The target was a monooxygenase family protein from Parabacteroides.

Target sequence: MKKHFCQTALLSVVFLLFNHPLSIAEEADRLVIITAKLFVKDEYKEAFKQRVQPLIEATRKEEGCLRYEFYQDASDPTIFFFYEVYKNPEAQTFHGRQTYLEEFKQDRKVMLKQPPVTTIYDATQRK

Starting nanobody, numbered sequentially along the chain: QVQLQESGGGLVQPGGSLRLSCAASGTISSFSVMGWYRQAPGKERELVASIIGVPYTKYAESVEGRFTISRDNVKNTLYLQMNSLKPEDTAMYYCRDFSRDSWGQGTQVTVSS

Predicted starting complex, target first:
């Protein structure tokens, strides 16, 4: 999935009577970052990695998904982590409505030993 | 929306075998979780076997080694092969699609001499 940037229009024209600068950042994209920690039953850790793959594939095709990364903890192989970046709140809402996400959420209940810990951030990327 | 229909139940002697089928009205995702539950009279419904994708299966301790869950994604059908049946296996058996939280109506299995 390609990273999407807010298009900045830069006007370099100087008018003799007025200077009306176009704000090149009238509103910076407010990214939505989601982190989710998942606690998988030991006997399901390999099945969980397999089950996540179609979710990752579908999510990365979303126009508003900038990053969708899946990690396994190096010290505890039953702990997994999603790092998700959406270009704006509307993109995150779109992701939240997808059937493949809801199906994954139902399927994972069999495999998790406790509910995920999910944190949502509003963010602007620093230059 | 998926509709599930079980079949293959019946009366069988101890030591016998039955094969349950669960036909789905639509395409079953090859990555979804599906399973078989059973409910004996006076007991709570219990998970007997589950399958995640194609190779990952899990069984209740009481049936491990005797029952085999499988799926045919071309026919959209889930199976439960039940061997070495015991009177304790007598129950109504239900098919479940976890992804859509859908249940079949059940098929009765009775193990009795």

All structures and binding effects here are predictions from computer-modelled interfaces, not measurements.

## Variant 1: S32E, Y56K, K58R

In the starting nanobody, the first template, Ser32 grazed the target's Asp107. Tyr56 lay against target residues Glu46, Ala47 and Gln50, while Lys58 formed a salt bridge with the target's Glu43 and leaned on its Tyr44.

With all three replaced, predicted binding was far weaker, and the model found no convincing pose. A glutamate beside Asp107 could have been repelled, and lysine lacks tyrosine's flat packing face, but the effects could not be separated.

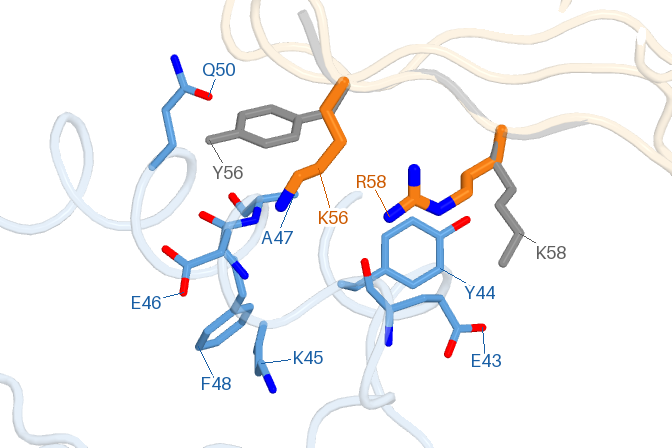
K58R and Y56K laid onto the template's pose, with old side chains in gray, new ones in orange, and target residues including Glu43, Tyr44 and Ala47 in blue. Dashes in these pictures mark polar contacts in a single prediction; the description keeps to bonds found in a majority of the models.

## Variant 2: F31Y, I52V

The binder's Phe31, in CDR1, rested on the target's Pro54 and made a backbone hydrogen bond to its Arg51. Ile52, in CDR2, touched the target's Tyr44 and Met111.

Predicted binding hardly changed, and the template stayed. Tyr31 kept the old contacts and added the target's Gln50; Val52 did likewise and added its Ala47. These conservative swaps apparently preserved the fit.

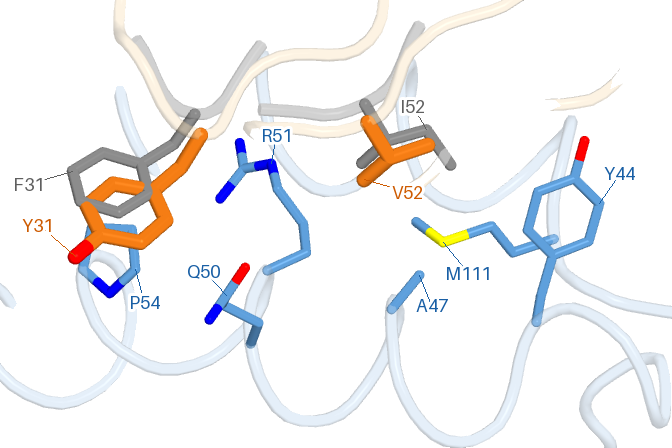
F31Y and I52V near target residues Tyr44, Arg51, Pro54 and Met111.

## Variant 3: P55Y, S99A

Pro55 of the binder had no lasting target contact. Its Ser99, in CDR3, sat against the target's Glu103 and hydrogen-bonded to Asp107 through both backbone and side chain.

This variant was about as likely to bind, by the model, and was not kept. Tyr55 found no steady partner, and Ala99 retained the packing and backbone bond. The serine hydroxyl seemed dispensable here, as did the lost bond from the binder's Phe31 to the target's Arg51.

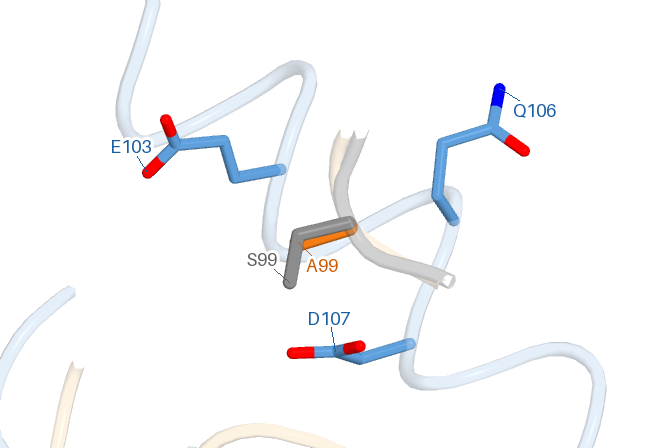
S99A beside target residues Glu103, Gln106 and Asp107.

## Variant 4: Y56F

This edit removed the hydroxyl from the binder's Tyr56, which lay across the target's Glu46, Ala47 and Gln50.

The template remained, as predicted binding was essentially the same. Phe56 held only the Ala47 contact, suggesting that a ring over that small, nonpolar residue was enough in this setting.

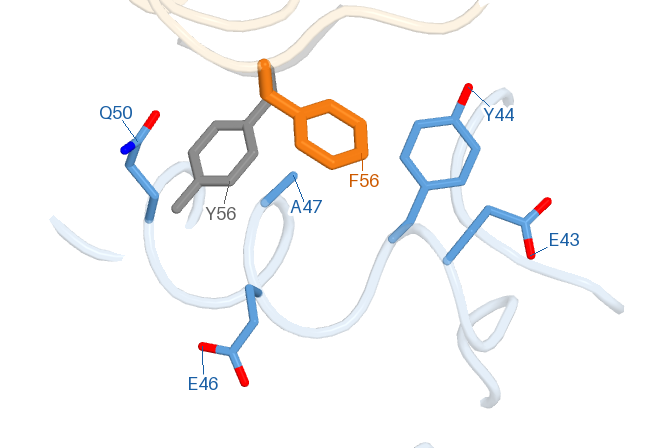
Y56F with target residues Glu46, Ala47 and Gln50.

## Variant 5: S30R, P55E

Neither Ser30 in the binder's CDR1 nor Pro55 in its CDR2 touched the target consistently.

The pair was predicted to bind better and became the template. Arg30 still had no steady partner, and Glu55 only brushed the target's Gln50. The binder's Phe31 traded its backbone bond to the target's Arg51 for packing, and its Lys58 left the target's Tyr44. These contacts did not explain the gain.

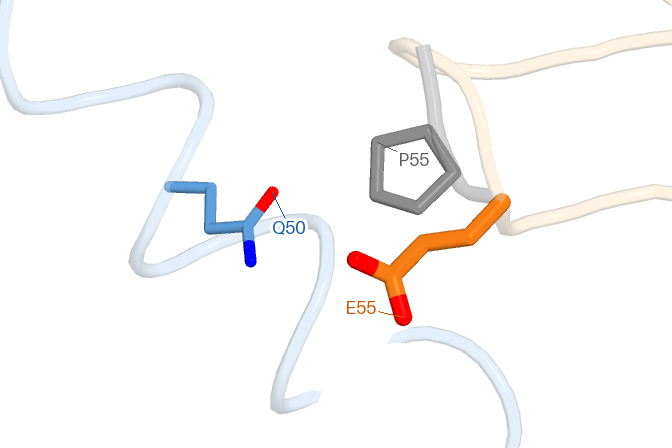
P55E next to the target's Gln50.

## Variant 6: S32Q, F98D

The binder's Ser32 lightly touched the target's Arg51 and Asp107, and its Phe98 rested on the target's Val110.

The model rated this variant much less likely to bind and could not place it reliably. Aspartate is a poor partner for a nonpolar valine, and glutamine may have crowded position 32. Either could have been responsible.

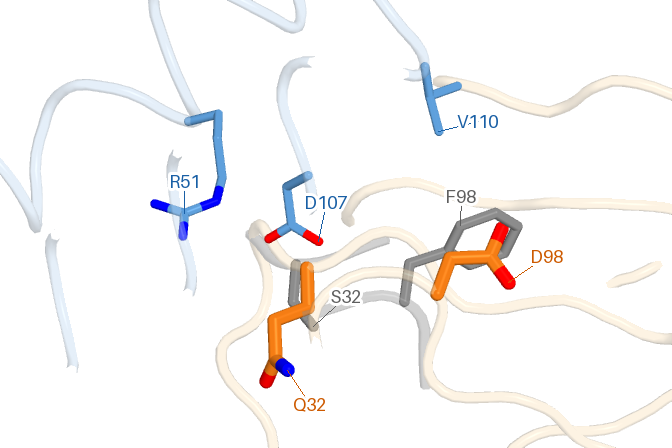
F98D and S32Q laid onto the template's pose, near target residues Arg51, Asp107 and Val110.

## Variant 7: S32N, S99T, R100H

The binder's Ser32 and Ser99 both met the target's Asp107, the first faintly and the second through hydrogen bonds. Its Arg100 formed a salt bridge with the target's Glu103.

Predicted binding was weaker. Asn32 still only skimmed Asp107, Thr99 lost the backbone bond to it, and His100 offered Glu103 a hydrogen bond in place of the salt bridge. Histidine is usually uncharged, so a looser hold on these acidic residues was one plausible cause.

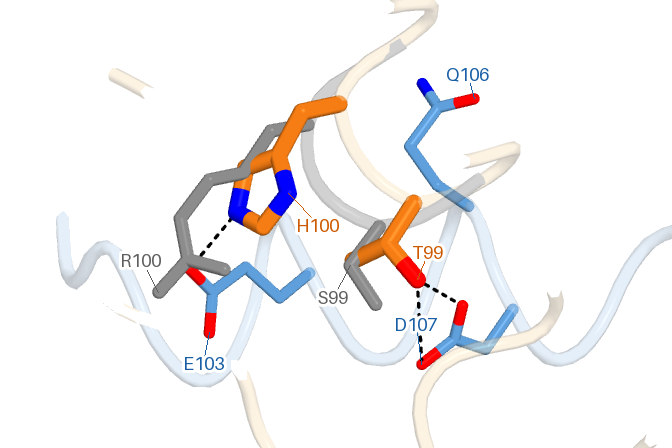
S99T and R100H facing target residues Glu103, Gln106 and Asp107.

## Variant 8: S99Y

A large aromatic side chain replaced the binder's Ser99, which sat against the target's Glu103 and bonded to its Asp107.

The variant was predicted to bind far worse, with no dependable pose. Since alanine had been tolerated in variant 3, the likely trouble was bulk: this part of CDR3 ran close to a target helix.

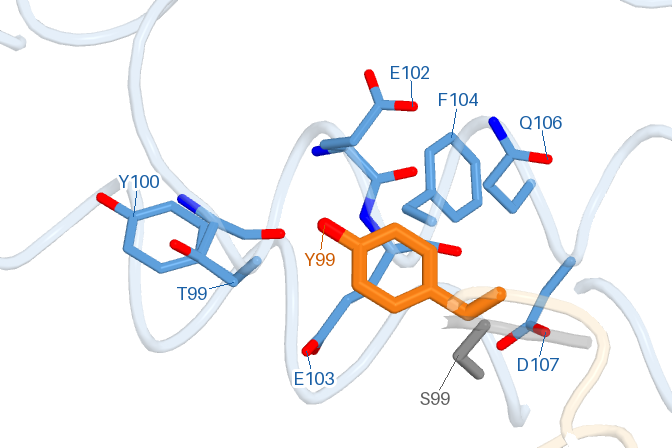
S99Y laid onto the template's pose, among target residues Glu103, Phe104, Gln106 and Asp107.

## Variant 9: S50W

The binder's Ser50, in CDR2, only just reached the target's Tyr44. The edit put the largest side chain there.

Predicted binding was stronger, and S50W joined the template. Trp50 hydrogen-bonded to Tyr44 and packed against both it and the target's Val110. The indole probably filled space that serine had left empty. That apparently outweighed losses elsewhere: the binder's Tyr56 let go of the target's Gln50, and its Lys58 lost the salt bridge to the target's Glu43.

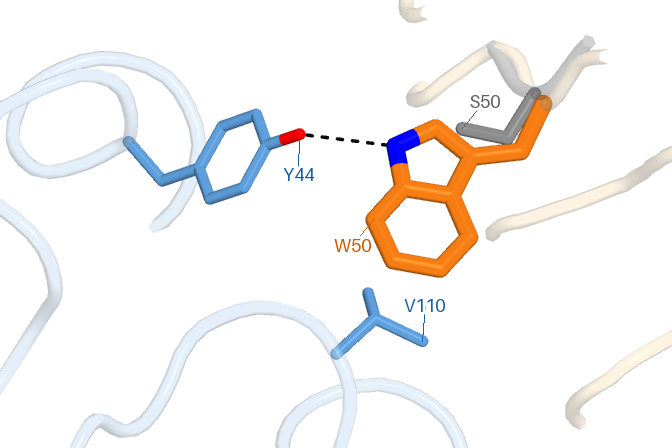
S50W with target residues Tyr44 and Val110.

## Variant 10: R100I

The binder's Arg100 lay along the target's Glu103 and paired with its charge. Isoleucine is shorter, branched and neutral.

This single edit made the nanobody much less likely to bind, by the model, and no credible pose emerged. Together with the histidine in variant 7, it suggested that this acidic stretch favored a long, positive side chain.

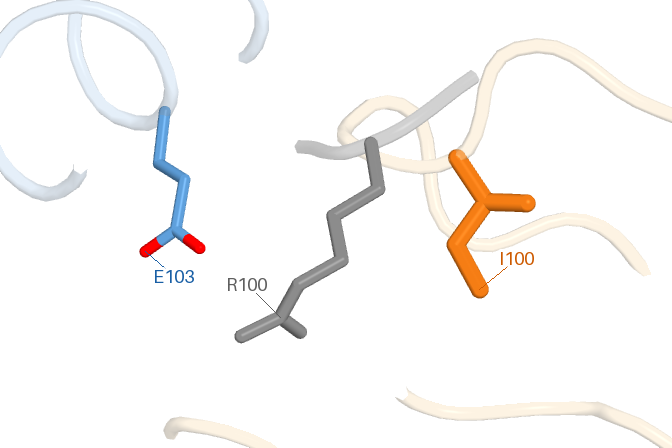
R100I laid onto the template's pose beside the target's Glu103.

## Variant 11: I52V, Y56F

Two edits from earlier variants met on the Trp50 template. The binder's Ile52 touched target residues Tyr44, Ala47 and Met111, and its Tyr56 covered the target's Glu46 and Ala47.

Together they were predicted to bind worse. Val52 kept all three partners, and Phe56 kept both and added Tyr44, so the contacts offered no clear reason.

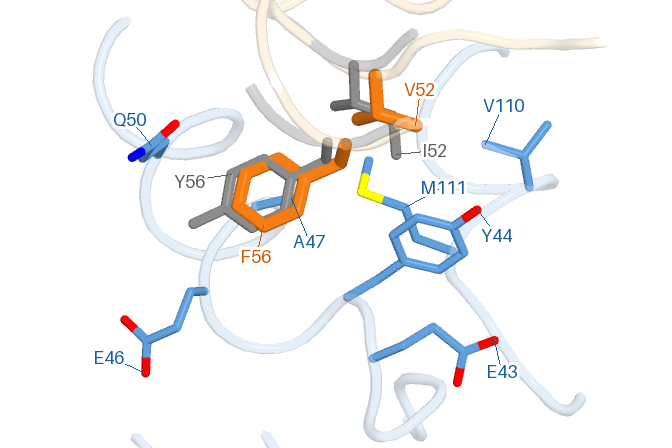
Y56F and I52V near target residues Tyr44, Glu46, Ala47 and Met111.

## Variant 12: S32A, I52V, Y56F

The same two CDR2 edits, facing the target around Ala47, came with a change to the binder's Ser32, which grazed the target's Arg51 and Asp107.

Predicted binding fell far below the template's. Ala32 made the same faint contacts, while Val52 lost the target's Tyr44 and Phe56 reached its Gln50. Only S32A distinguished this from variant 11, so the serine hydroxyl probably mattered more than its light contacts implied.

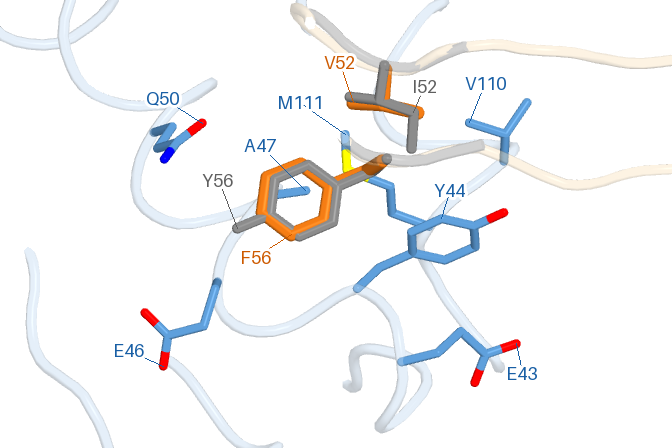
Y56F and I52V with target residues Tyr44, Ala47, Gln50 and Met111.

## Variant 13: F98M

A flexible methionine replaced the binder's Phe98, whose ring sat on the target's Val110.

The result was weaker predicted binding. Met98 still touched Val110, but its surroundings rearranged. The binder's Val33 moved from the target's Asp107 to Tyr44, giving up a backbone bond, and its Trp50 lost the hydrogen bond to Tyr44. New contacts, including a bond from the binder's Ser29 to Asp107, apparently did not compensate.

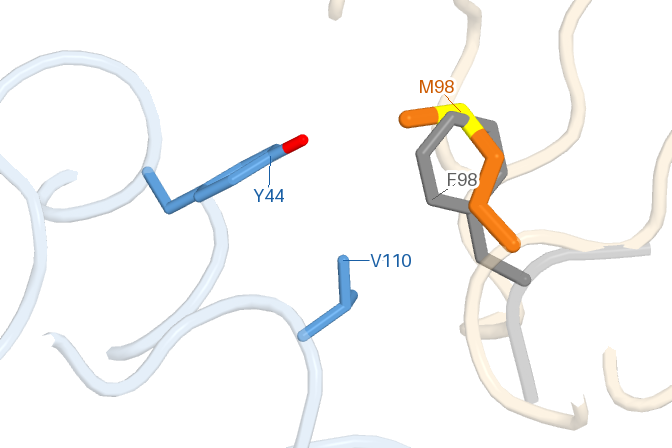
F98M near target residues Tyr44 and Val110, with the old binder laid onto the new pose.

## Variant 14: F98N, S99L

These edits changed neighbors in the binder's CDR3: Phe98, on the target's Val110, and Ser99, against its Glu103 and Asp107.

The model gave no trustworthy pose, and predicted binding was far weaker. A polar group at a nonpolar contact and a larger side chain in a tight spot were both suspects, echoing variants 6 and 8.

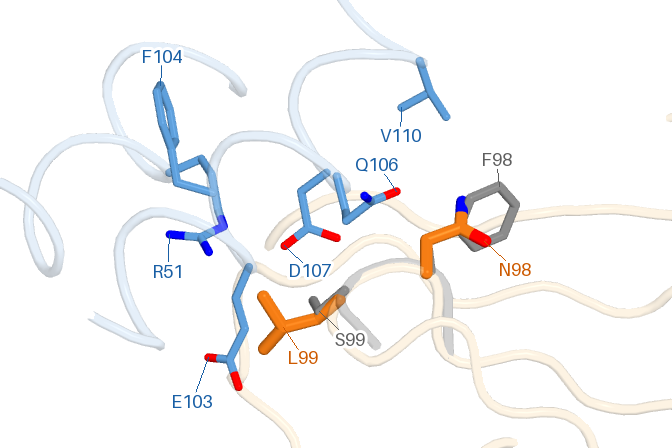
S99L and F98N laid onto the template's pose, near target residues Glu103, Asp107 and Val110.

## Variant 15: I52L, Y56G, S99V

The binder's Ile52 and Tyr56 shared the target's Ala47, with Ile52 also reaching its Tyr44 and Met111, and Tyr56 its Glu46. Ser99 of the binder bonded to the target's Asp107.

This trio was predicted to bind much worse and lacked a reliable pose. Glycine removed an entire ring and branched valine may have crowded position 99, though no edit could be singled out.

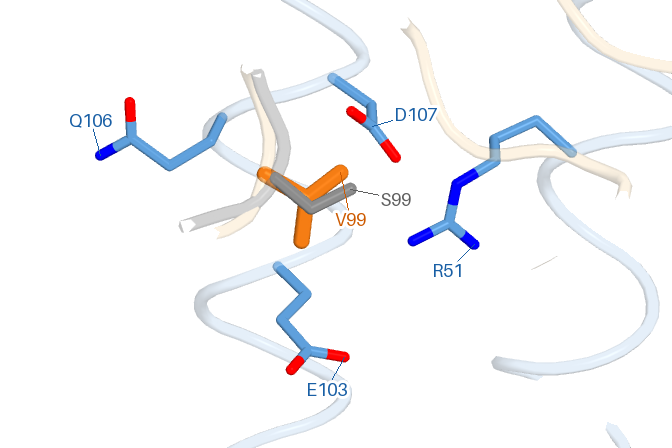
S99V laid onto the template's pose beside target residues Glu103, Gln106 and Asp107.

## Variant 16: I52F, F98L

One nonpolar contact grew and another shrank: the binder's Ile52, on the target's Tyr44, Ala47 and Met111, and its Phe98, on the target's Val110.

Predicted binding stayed about level, so the template was retained. The pose shifted, with Phe52 leaving Tyr44 for the target's Gln50 and Arg51 while keeping its other partners. Leu98 held Val110. The surface seemed to accept different nonpolar shapes by reseating the nanobody.

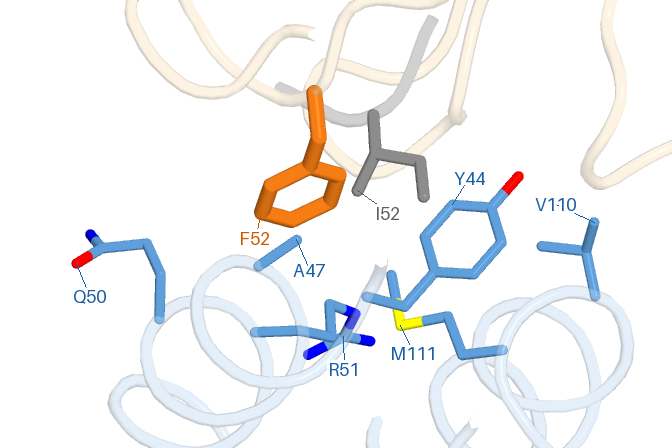
I52F among target residues Ala47, Gln50, Arg51 and Met111.

## Variant 17: I52V, Y56F, F98M

This combined variants 11 and 13, changing the binder's Ile52 and Tyr56 around the target's Ala47, and its Phe98 on the target's Val110.

Although each part had weakened predicted binding, the combination was predicted to bind better and became the template. The pose shifted. All three residues kept their partners, Phe56 added the target's Gln50, and the binder's Phe31 reached the target's Asp107. The binder's Ser29, Val33 and Trp50 rearranged as in variant 13. Perhaps the trimmed CDR2 side chains suited the seating that Met98 encouraged.

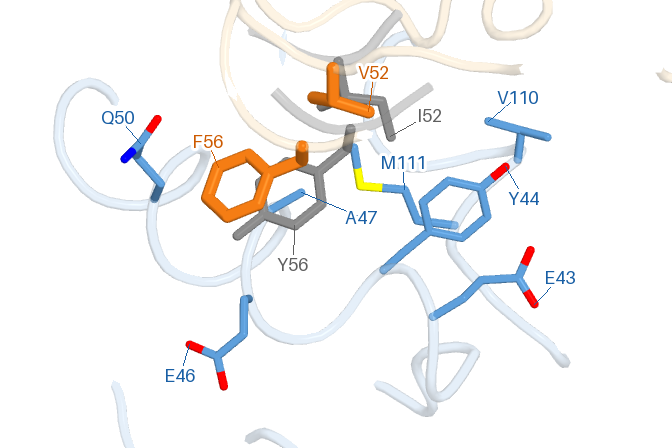
I52V and Y56F with target residues Tyr44, Glu46, Ala47, Gln50 and Met111.

## Variant 18: S29N, V33S

In the binder's CDR1, Ser29 now hydrogen-bonded to the target's Asp107, and Val33 nestled against its Tyr44, Val110 and Met111.

By the model, this variant was far less likely to bind, with no convincing pose. Serine may have suited that nonpolar patch poorly, or asparagine may have disrupted the bond to Asp107.

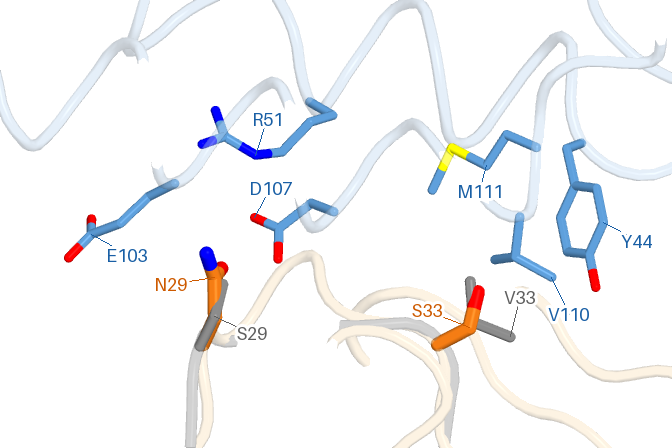
V33S and S29N laid onto the template's pose, near target residues Tyr44, Asp107, Val110 and Met111.

## The overall best design

Variant 17 was the best, carrying S30R, S50W, I52V, P55E, Y56F and F98M. It was predicted to bind far better than the starting nanobody, with a confidently modelled interface.

Final sequence: QVQLQESGGGLVQPGGSLRLSCAASGTISRFSVMGWYRQAPGKERELVAWIVGVEFTKYAESVEGRFTISRDNVKNTLYLQMNSLKPEDTAMYYCRDMSRDSWGQGTQVTVSS

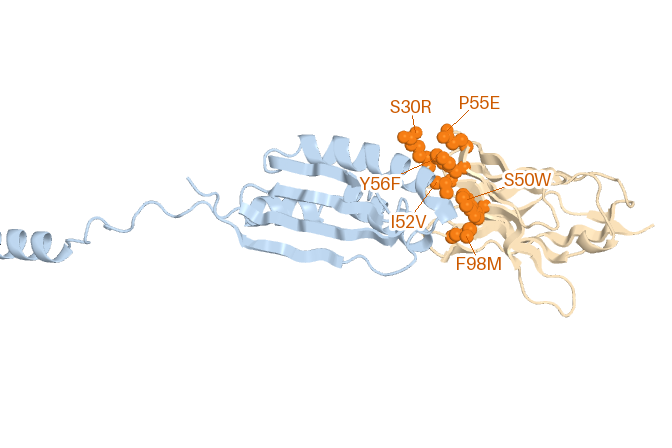
The whole final complex, with the target in pale blue, the binder in pale orange and side chains that differ from the start as orange spheres.

## What this target wants

On this helical site, the predictions favored nonpolar packing over the target's Tyr44, Ala47, Val110 and Met111. The binder supplied it with Val33, Trp50, Val52, Phe56 and Met98, while its Phe31 covered the target's Gln50 and Arg51. Trp50 was the only edit to improve predicted binding alone; positions 52, 56 and 98 were best chosen together.

Around the target's Asp107, the predictions favored small polar residues, with the binder's Ser29, Ser32 and Ser99 all hydrogen-bonding there. They also favored the binder's Arg100, which ended up forming a salt bridge with Asp107 and a hydrogen bond with the target's Gln106. At the other edge, binder residues Lys58 and Glu55 paired with the target's Glu43 and Gln50, respectively.

The changes to avoid, by these predictions, were replacing the binder's Ser32, enlarging its Ser99 or removing the charge at position 100. Polar residues at binder positions 33 or 98 and loss of the ring at 56 also looked unfavorable, though these were only tried alongside other edits.